Reading a minibinder interface on an XRE family regulator

One lysine stands out on this target, an XRE family transcriptional regulator from Dyadobacter: it projects from a helix to meet both a phenylalanine and an acidic loop of the starting minibinder. Elsewhere, the binder pairs its first strand with a target strand and lays its helix against a largely nonpolar surface.

Target sequence: MSIVGQRIRKYRKLMGWSQDLLAEKIDRKDKQTISHWETGKSDPSLKELIKLAEVLKATVAQLVGEAPMFEEPRENYVMLKKDDLIELQRKALELEDERIKHLKDQIKALKPSETEESESAEPDSSLE

Starting binder: SIYRLPARGHPDEETGGVRFYHVLEPADDEEASLFITSYVSPDEDVEIGPDEDDPGQSEELVEFFEENRLAFKEFARLFFRRFMRARAQ

Here is the predicted structure of the unmutated complex.
Amino acid sequence: MSIVGQRIRKYRKLMGWSQDLLAEKIDRKDKQTISHWETGKSDPSLKELIKLAEVLKATVAQLVGEAPMFEEPRENYVMLKKDDLIELQRKALELEDERIKHLKDQIKALKPSETEESESAEPDSSLE
Amino acid sequence: SIYRLPARGHPDEETGGVRFYHVLEPADDEEASLFITSYVSPDEDVEIGPDEDDPGQSEELVEFFEENRLAFKEFARLFFRRFMRARAQ
């Protein structure tokens, strides 16, 4: 996969678009052209790159690999150190376990054993 | 090891939640990537996973994501809070 093809696919995926939808956005009726660009089987022309940049909200320099794919806009991405992420995963797991335990305790307190079902009528007294 | 996790949010006006599309990649290797989608409800419940229609994604990144799925849910919540803050302005 070429640099241009990888960039087109990544930007398209960030928009949440299928290849068909991207083809429509650039006034092409053939998604196979998009697939060929993304896999590197063909290259977009300069006119096509300009249109792609417009609809994908990028620059031609970004599409061709002459600029970083993302400028450091803090709202649009994070940088993750592997060790920091593993620690966050461990903490998140501990919190989820505590949440599950709390929910189980609440359910146990609300959902009576067979005895509390007899409040609604008669059936439980006949069982045990 | 350092990874980039860019994302773009798309609000769902009917539910009040936001759908995010993410690209996970090593900071030093733009050829290895994993495409991830998530949905964050207004209550900050998260559904998240790899985009199944993207063949050829790095098996190593898939394993890394799955080993750290809860951490990625927390990042989806972070993107949601940022998105909602920016939208309120």
């Amino acid at each position: 996969m070429s640099i241009v093809g990888q960039r087109i696919r990544k930007y398209r995926k960030l928009m949440g678009w299928s290849q068909d939808l991207l083809a429509e956005k650039i006034d092409r009726k053939d998604k196979q052209t998009i697939s060929h660009w993304e896999t590197g089987k063909s290259d977009p022309s300069l006119k096509e790159l300009i249109k792609l940049a417009e609809v994908l909200k990028a620059t031609v320099a970004q599409l061709v690999g002459e600029a970083p794919m993302f400028e450091e806009p803090r709202e649009n991405y994070v940088m993750l150190k592997k060790d920091d992420l593993i620690e966050l995963q461990r903490k998140a797991l501990e919190l989820e376990d505590e949440r599950i335990k709390h929910l189980k305790d609440q359910i146990k307190a609300l959902k009576p054993s067979e005895t509390e079902e007899s409040e609604s009528a008669e059936p439980d007294s006949s069982l045990e | 090891s350092i990874y980039r996790l860019p994302a773009r949010g798309h609000p769902d006006e009917e539910t009040g939640g936001v759908r995010f599309y993410h690209v996970l990649e090593p900071a030093d290797d733009e050829e290895a990537s994993l495409f991830i989608t998530s949905y964050v409800s207004p209550d900050e419940d998260v559904e998240i996973g790899p985009d199944e229609d993207d063949p050829g994604q790095s098996e190593e990144l898939v394993e890394f994501f799955e080993e750290n799925r809860l951490a990625f849910k927390e990042f989806a919540r972070l993107f949601f809070r940022r998105f909602m803050r920016a939208r309120a302005q």

All structures and binding effects here are computed rather than measured, and may be mistaken. Each step makes a substitution in the parent sequence, meaning the best design so far, and is judged against it.

Problem: Phe79, in the binder's helix, rests against the target's Asn76, Tyr77 and Val78. What happens with asparagine in place of Phe79?

Solution: The substitution is predicted to diminish binding greatly, so the parent sequence stays. No reliable bound arrangement emerges, leaving the new contacts unknown. A small polar amide probably cannot replace the ring's broad packing surface.

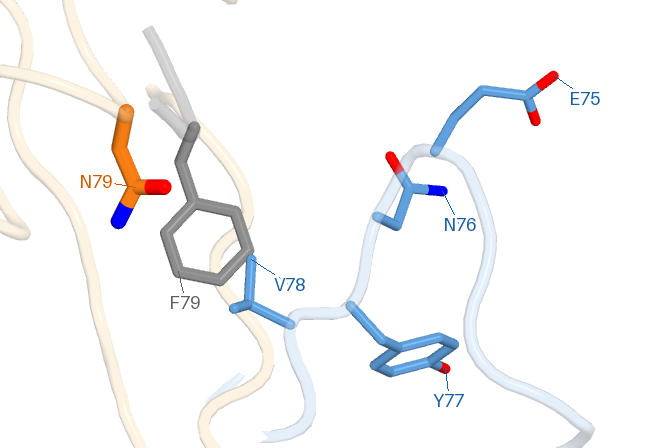
Asparagine (orange) in place of Phe79 (gray), with target residues Glu75, Asn76, Tyr77 and Val78 in blue. These views use one predicted model apiece and draw its polar contacts as dashes; a bond that most other predictions lack is treated as absent in the text.

Problem: Asp54, in a binder loop, lies against the target's Lys13. How does glutamate in place of Asp54 fare?

Solution: It is predicted to boost binding and is carried forward. Glu54 packs against the target's Arg9 and Lys13 and forms salt bridges with both, while the backbone of binder Pro55 gains a hydrogen bond to Arg9. The extra methylene likely brings the negative charge within better reach of this basic patch.

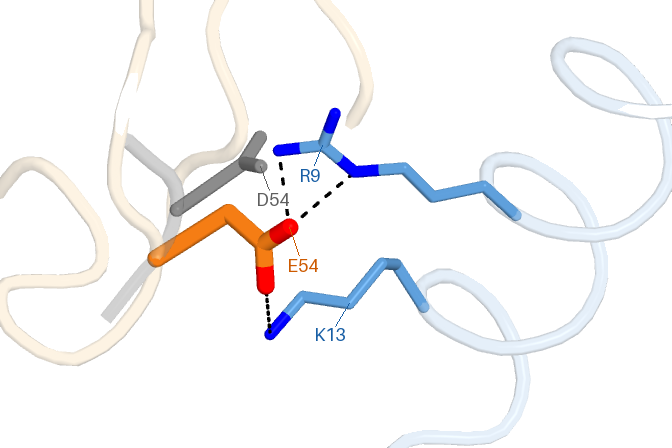
Glutamate in place of Asp54, beside target Arg9 and Lys13.

Problem: Phe75, in the binder's helix, touches the target's Val78, Leu80, Leu85 and Leu88. What follows from isoleucine in place of Phe75?

Solution: This is a better predicted binder and becomes the parent sequence. Ile75 touches only Leu80 and Leu88 of that group, so the contacts alone do not explain the gain. Perhaps the compact side chain fits more comfortably between the target's strand and helix.

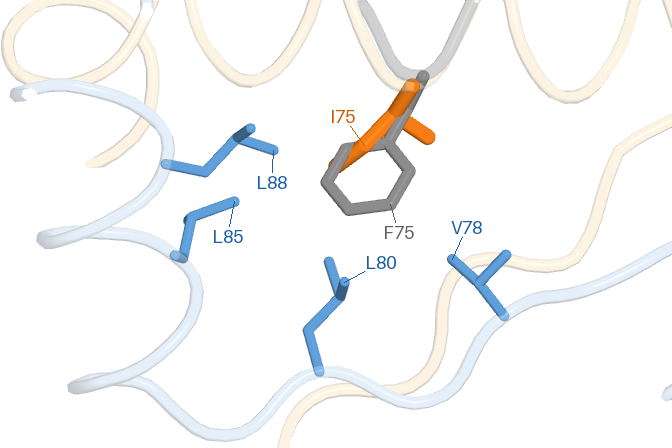
Isoleucine in place of Phe75, with target Val78, Leu80, Leu85 and Leu88.

Problem: The binder's helical Arg82 hydrogen-bonds to the target backbone at Arg74 and Tyr77 and leans on Glu75. What does tyrosine in place of Arg82 do?

Solution: The result is a far poorer predicted binder, and arginine stays. Tyr82 still meets target Glu75, but the backbone hydrogen bonds vanish. A rigid ring with a hydroxyl seems unable to imitate arginine's flexible reach and spread of donors.

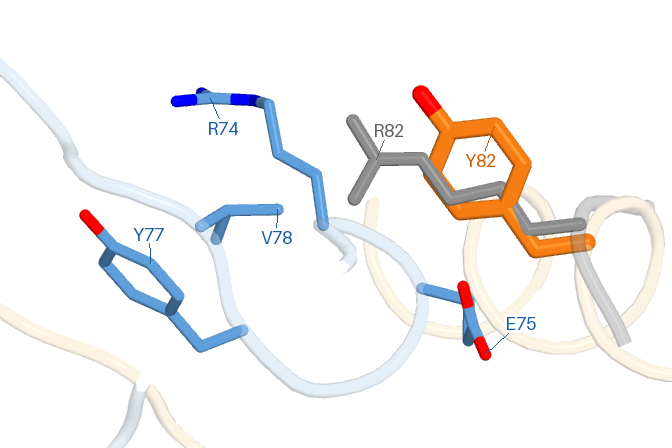
Tyrosine in place of Arg82, near target Arg74, Glu75 and Tyr77.

Problem: At the same position, facing target Arg74, Glu75 and Tyr77, what about phenylalanine in place of Arg82?

Solution: It is predicted to diminish binding and is set aside. Phe82 makes no lasting contact with the target. Both aromatic replacements lose the backbone hydrogen bonds, which suggests that these matter more here than bulk.

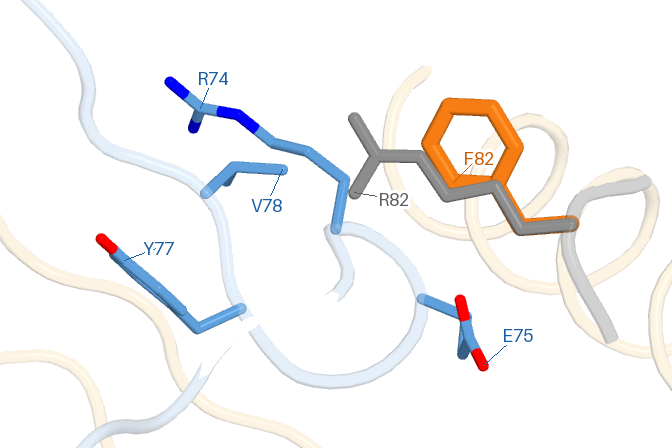
Phenylalanine in place of Arg82, near target Arg74, Glu75 and Tyr77.

Problem: Arg8, on the binder's first strand, touches target Tyr11, Leu14, Met15 and Lys57 and hydrogen-bonds to the backbone of Leu56 and Lys57. How does lysine in place of Arg8 compare?

Solution: Lysine gives a poorer predicted binder and is not kept. It reaches only target Leu14 and Met15, without the hydrogen bonds. The charge is unchanged, so the likely loss is arginine's flat guanidinium group, which can bridge neighbouring carbonyls.

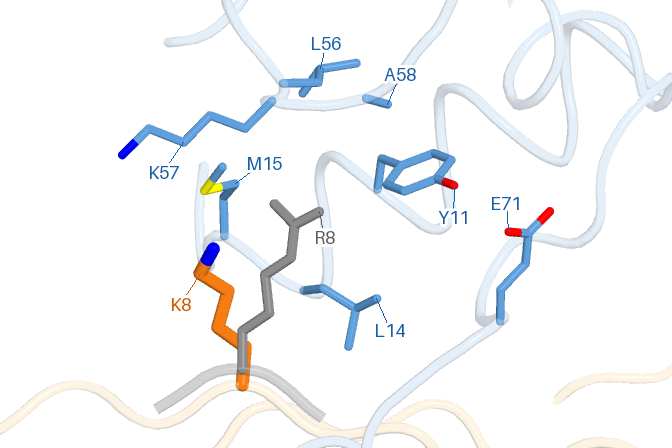
Lysine in place of Arg8, with target Tyr11, Leu14, Met15, Leu56 and Lys57.

Problem: Phe72, in the binder's helix, sits against target Leu85. What is the effect of histidine in place of Phe72?

Solution: Predicted binding is about the same, and the parent sequence stands. His72 only grazes that leucine, while the binder's first strand gains some contacts and loses others. Close packing at this position may contribute little, or those shifts may compensate.

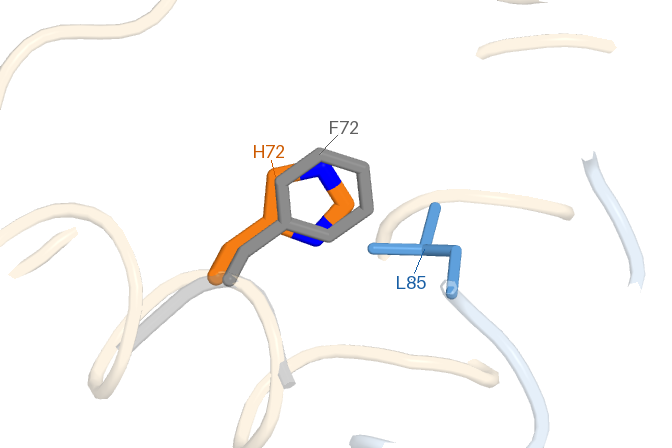
Histidine in place of Phe72, beside target Leu85.

Problem: Glu31, in a binder loop, touches target Gln6. What comes of aspartate in place of Glu31?

Solution: The substitution leaves predicted binding essentially unchanged and is not adopted. Asp31 hydrogen-bonds to the same glutamine. A new hydrogen bond need not be a net gain, since it may simply replace bonds to water.

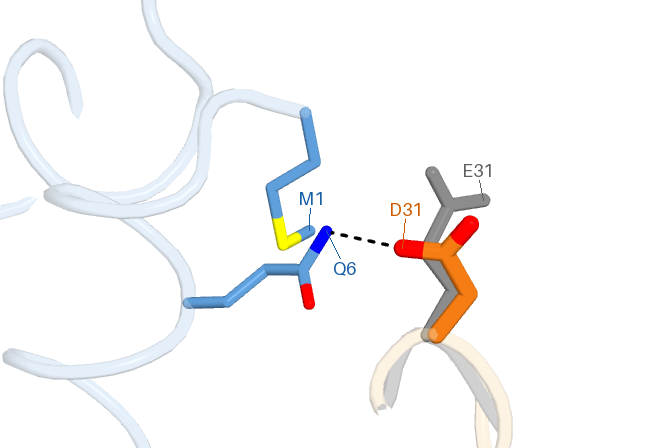
Aspartate in place of Glu31, with target Met1 and Gln6.

Problem: Arg4, on the binder's first strand, lies along target Phe70 and Met79. What happens with methionine in place of Arg4?

Solution: It is predicted to diminish binding sharply, so Arg4 remains. Met4 merely brushes target Val78, Met79 and Leu80. Binder Ser1 also loses its backbone hydrogen bond to target Lys82, and binder Leu5 its packing against Val78. Arginine may help seat the whole strand, a job that a greasier side chain does not necessarily do.

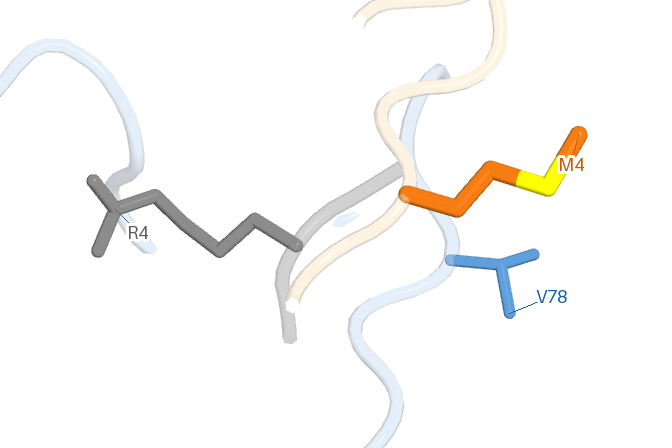
Methionine in place of Arg4, near target Val78, with the old binder laid onto the new pose.

Problem: In the parent sequence, now carrying Glu54 and Ile75, Phe79 still covers target Asn76, Tyr77 and Val78. How does asparagine in place of Phe79 fare in this setting?

Solution: Again it makes a far poorer predicted binder and is dropped. Asn79 scarcely reaches target Val78. The same outcome in both backgrounds suggests that the ring is an important support for the interface.

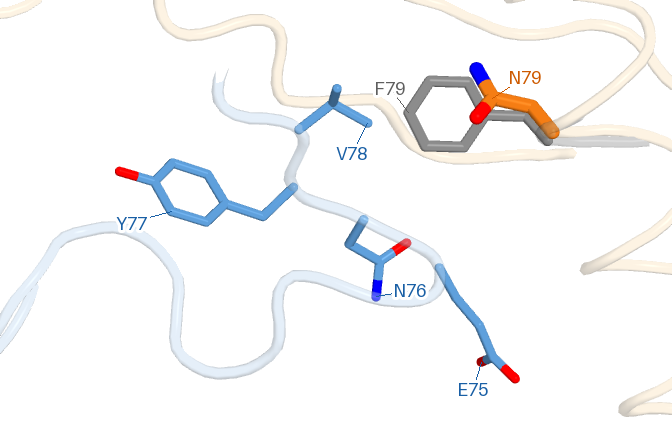
Asparagine in place of Phe79, with target Glu75, Asn76, Tyr77 and Val78.

Problem: The backbone of Pro55, in a binder loop, accepts a hydrogen bond from target Arg9. What does aspartate in place of Pro55 bring?

Solution: The substitution is predicted to diminish binding, and proline stays. Despite its complementary charge, Asp55 hardly contacts that arginine, and the hydrogen bond is gone. Proline's rigidity probably holds the loop in a useful shape.

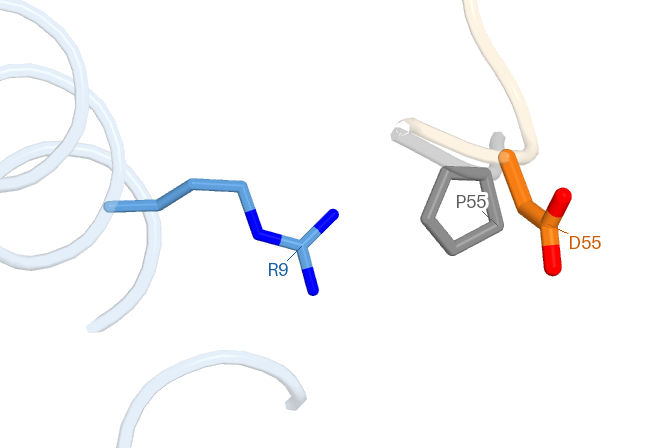
Aspartate in place of Pro55, beside target Arg9.

Problem: Ile75, in the binder's helix, meets target Leu80 and Leu88. What about methionine in place of Ile75?

Solution: A poorer predicted binder results, so isoleucine is retained. Met75 packs against target Val78 and Leu80, and binder Arg82 loses its hydrogen bond to target Tyr77. Methionine and phenylalanine both reach farther than isoleucine and both fare worse, suggesting a preference for a short, branched shape.

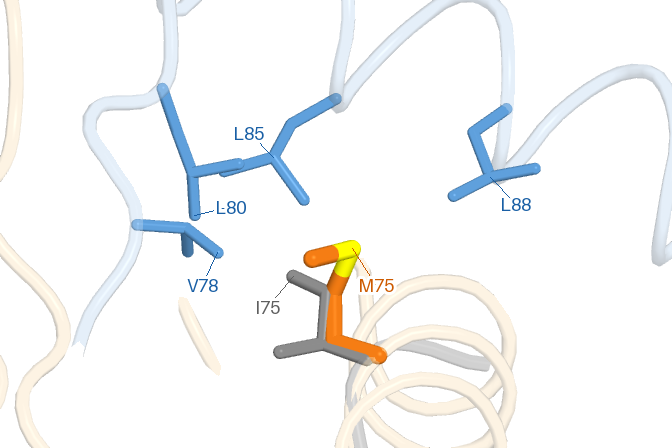
Methionine in place of Ile75, with target Val78, Leu80, Leu85 and Leu88.

Problem: Phe64, in the binder's helix, contacts target Lys82 and Leu85. How does tyrosine in place of Phe64 compare?

Solution: Tyrosine is predicted to diminish binding and is left behind. It keeps the leucine contact but loses the lysine. The added hydroxyl may shift the ring or be costly to shield from water.

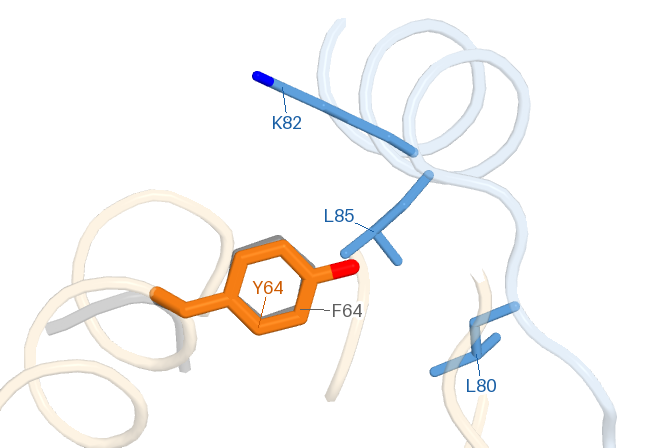
Tyrosine in place of Phe64, with target Leu80, Lys82 and Leu85.

Problem: The binder's helical Leu70 rests on target Ala92 and Leu93, and its backbone hydrogen-bonds to Gln89. What follows from aspartate in place of Leu70?

Solution: This variant is a poorer predicted binder, and leucine stays. Asp70 keeps the backbone bond and the contact with target Leu93, and adds a side-chain hydrogen bond to Gln89, but leaves Ala92. The new bond apparently does not repay putting a charge on a nonpolar surface.

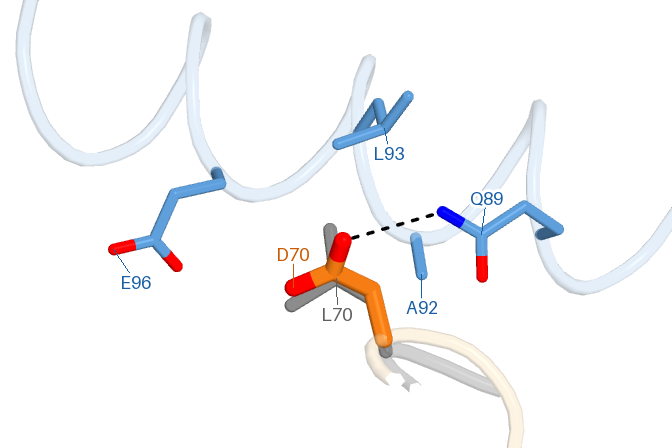
Aspartate in place of Leu70, with target Gln89, Ala92, Leu93 and Glu96.

Problem: His10, on the binder's first strand, hydrogen-bonds to the backbone of target Leu14 and touches Met15. What does phenylalanine in place of His10 do?

Solution: Predicted binding holds about level, and the parent sequence is unchanged. Phe10 loses the hydrogen bond but still lies on the methionine. Either that bond is worth little, or the more hydrophobic ring makes up for it.

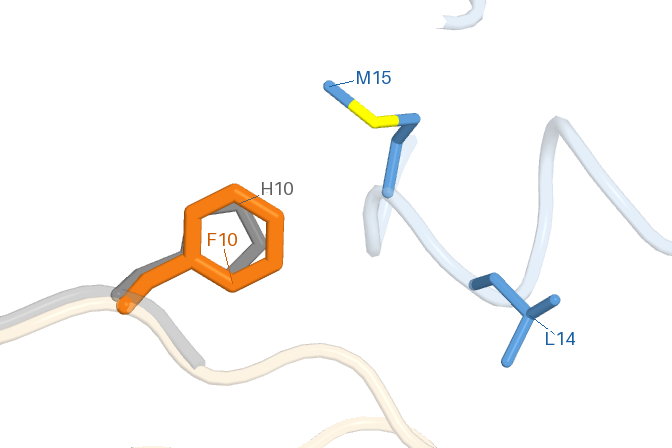
Phenylalanine in place of His10, beside target Leu14 and Met15.

Problem: Val23, on the binder's second strand, packs against target Lys10 and Leu14. What is the effect of alanine in place of Val23?

Solution: It is predicted to diminish binding and is not carried on. Ala23 makes only glancing contact with the leucine, and binder Arg8 loses its contacts with target Tyr11 and Lys57. Trimming valine probably leaves a gap against the target helix.

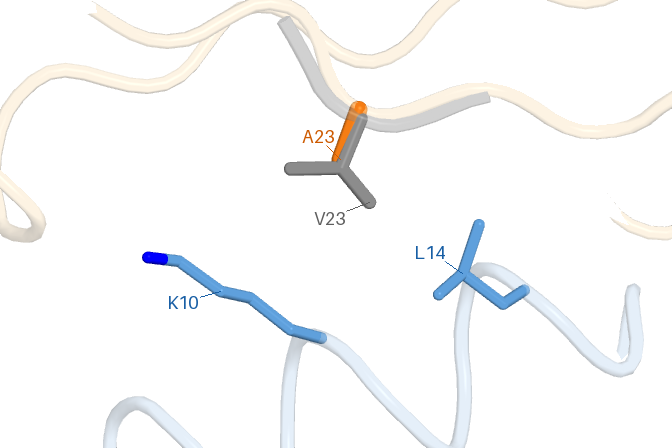
Alanine in place of Val23, beside target Lys10 and Leu14.

Problem: Binder Arg8 stretches from the first strand past target Tyr11, Leu14 and Met15 to the backbone of Leu56 and Lys57. What happens with phenylalanine in place of Arg8?

Solution: The design is a poorer predicted binder, so arginine remains. Phe8 touches target Leu14, Met15, Phe70 and Asn76, but its ring cannot donate arginine's hydrogen bonds. As with lysine, their absence is a likely cause.

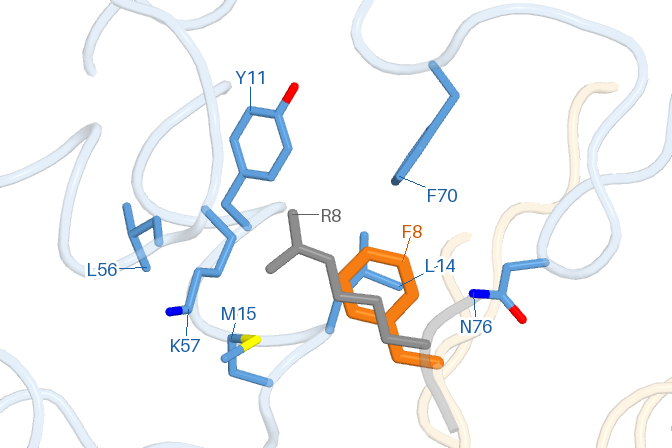
Phenylalanine in place of Arg8, with target Leu14, Met15, Leu56, Lys57, Phe70 and Asn76.

Problem: Pro6, on the binder's first strand, lightly brushes target Leu14, Asn76 and Tyr77. How does methionine in place of Pro6 fare?

Solution: It is predicted to boost binding and joins the parent sequence. Met6 reaches target Met69, although binder Tyr3, Leu5 and Asn68 lose some packing. The gain may come from the new nonpolar contact, from removing a proline that suits a strand poorly, or both.

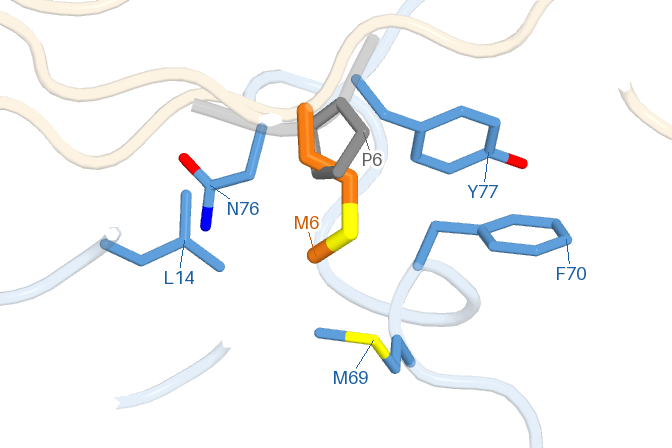
Methionine in place of Pro6, with target Leu14, Met69, Phe70, Asn76 and Tyr77.

Problem: Ser33, in a binder loop, just grazes target Lys10. What comes of valine in place of Ser33?

Solution: There is no appreciable change in predicted binding, and serine stays. Val33 likewise only skims the lysine, so this position seems peripheral.

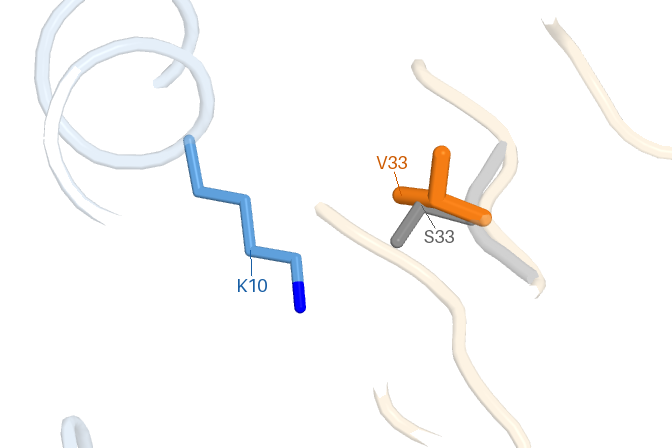
Valine in place of Ser33, beside target Lys10.

The best design overall has methionine in place of Pro6, glutamate in place of Asp54 and isoleucine in place of Phe75. It is a far better predicted binder than the start, with a confidently modelled interface.

Final binder: SIYRLMARGHPDEETGGVRFYHVLEPADDEEASLFITSYVSPDEDVEIGPDEDEPGQSEELVEFFEENRLAFKEIARLFFRRFMRARAQ

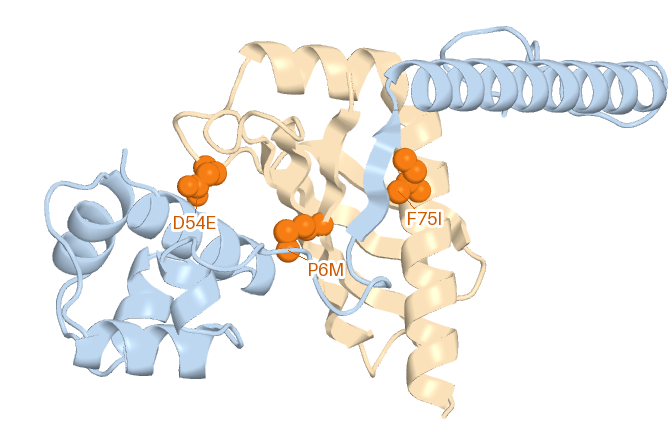
The whole final complex, with the target pale blue, the binder pale orange and side chains that differ from the start as orange spheres.

For this target, the predictions favor a first strand whose backbone pairs with target Asn76, Val78 and Leu80, carrying arginine at binder position 4 and methionine at 6. They favor arginine at 8 and 82, where it reaches the target backbone. Opposite the target's Arg9 and Lys13, they prefer glutamate at binder position 54 followed by proline. For nonpolar packing, they favor valine at 23, phenylalanine at 64 and 79, leucine at 70 and compact isoleucine at 75. Binder positions 10, 31, 33 and 72 tolerate the substitution tried at each.

The predictions weigh most heavily against a small polar residue at 79, methionine at 4 and tyrosine at 82. They also discourage phenylalanine at 8 or 82, lysine at 8, aspartate at 55 or 70, alanine at 23, tyrosine at 64 and longer side chains at 75.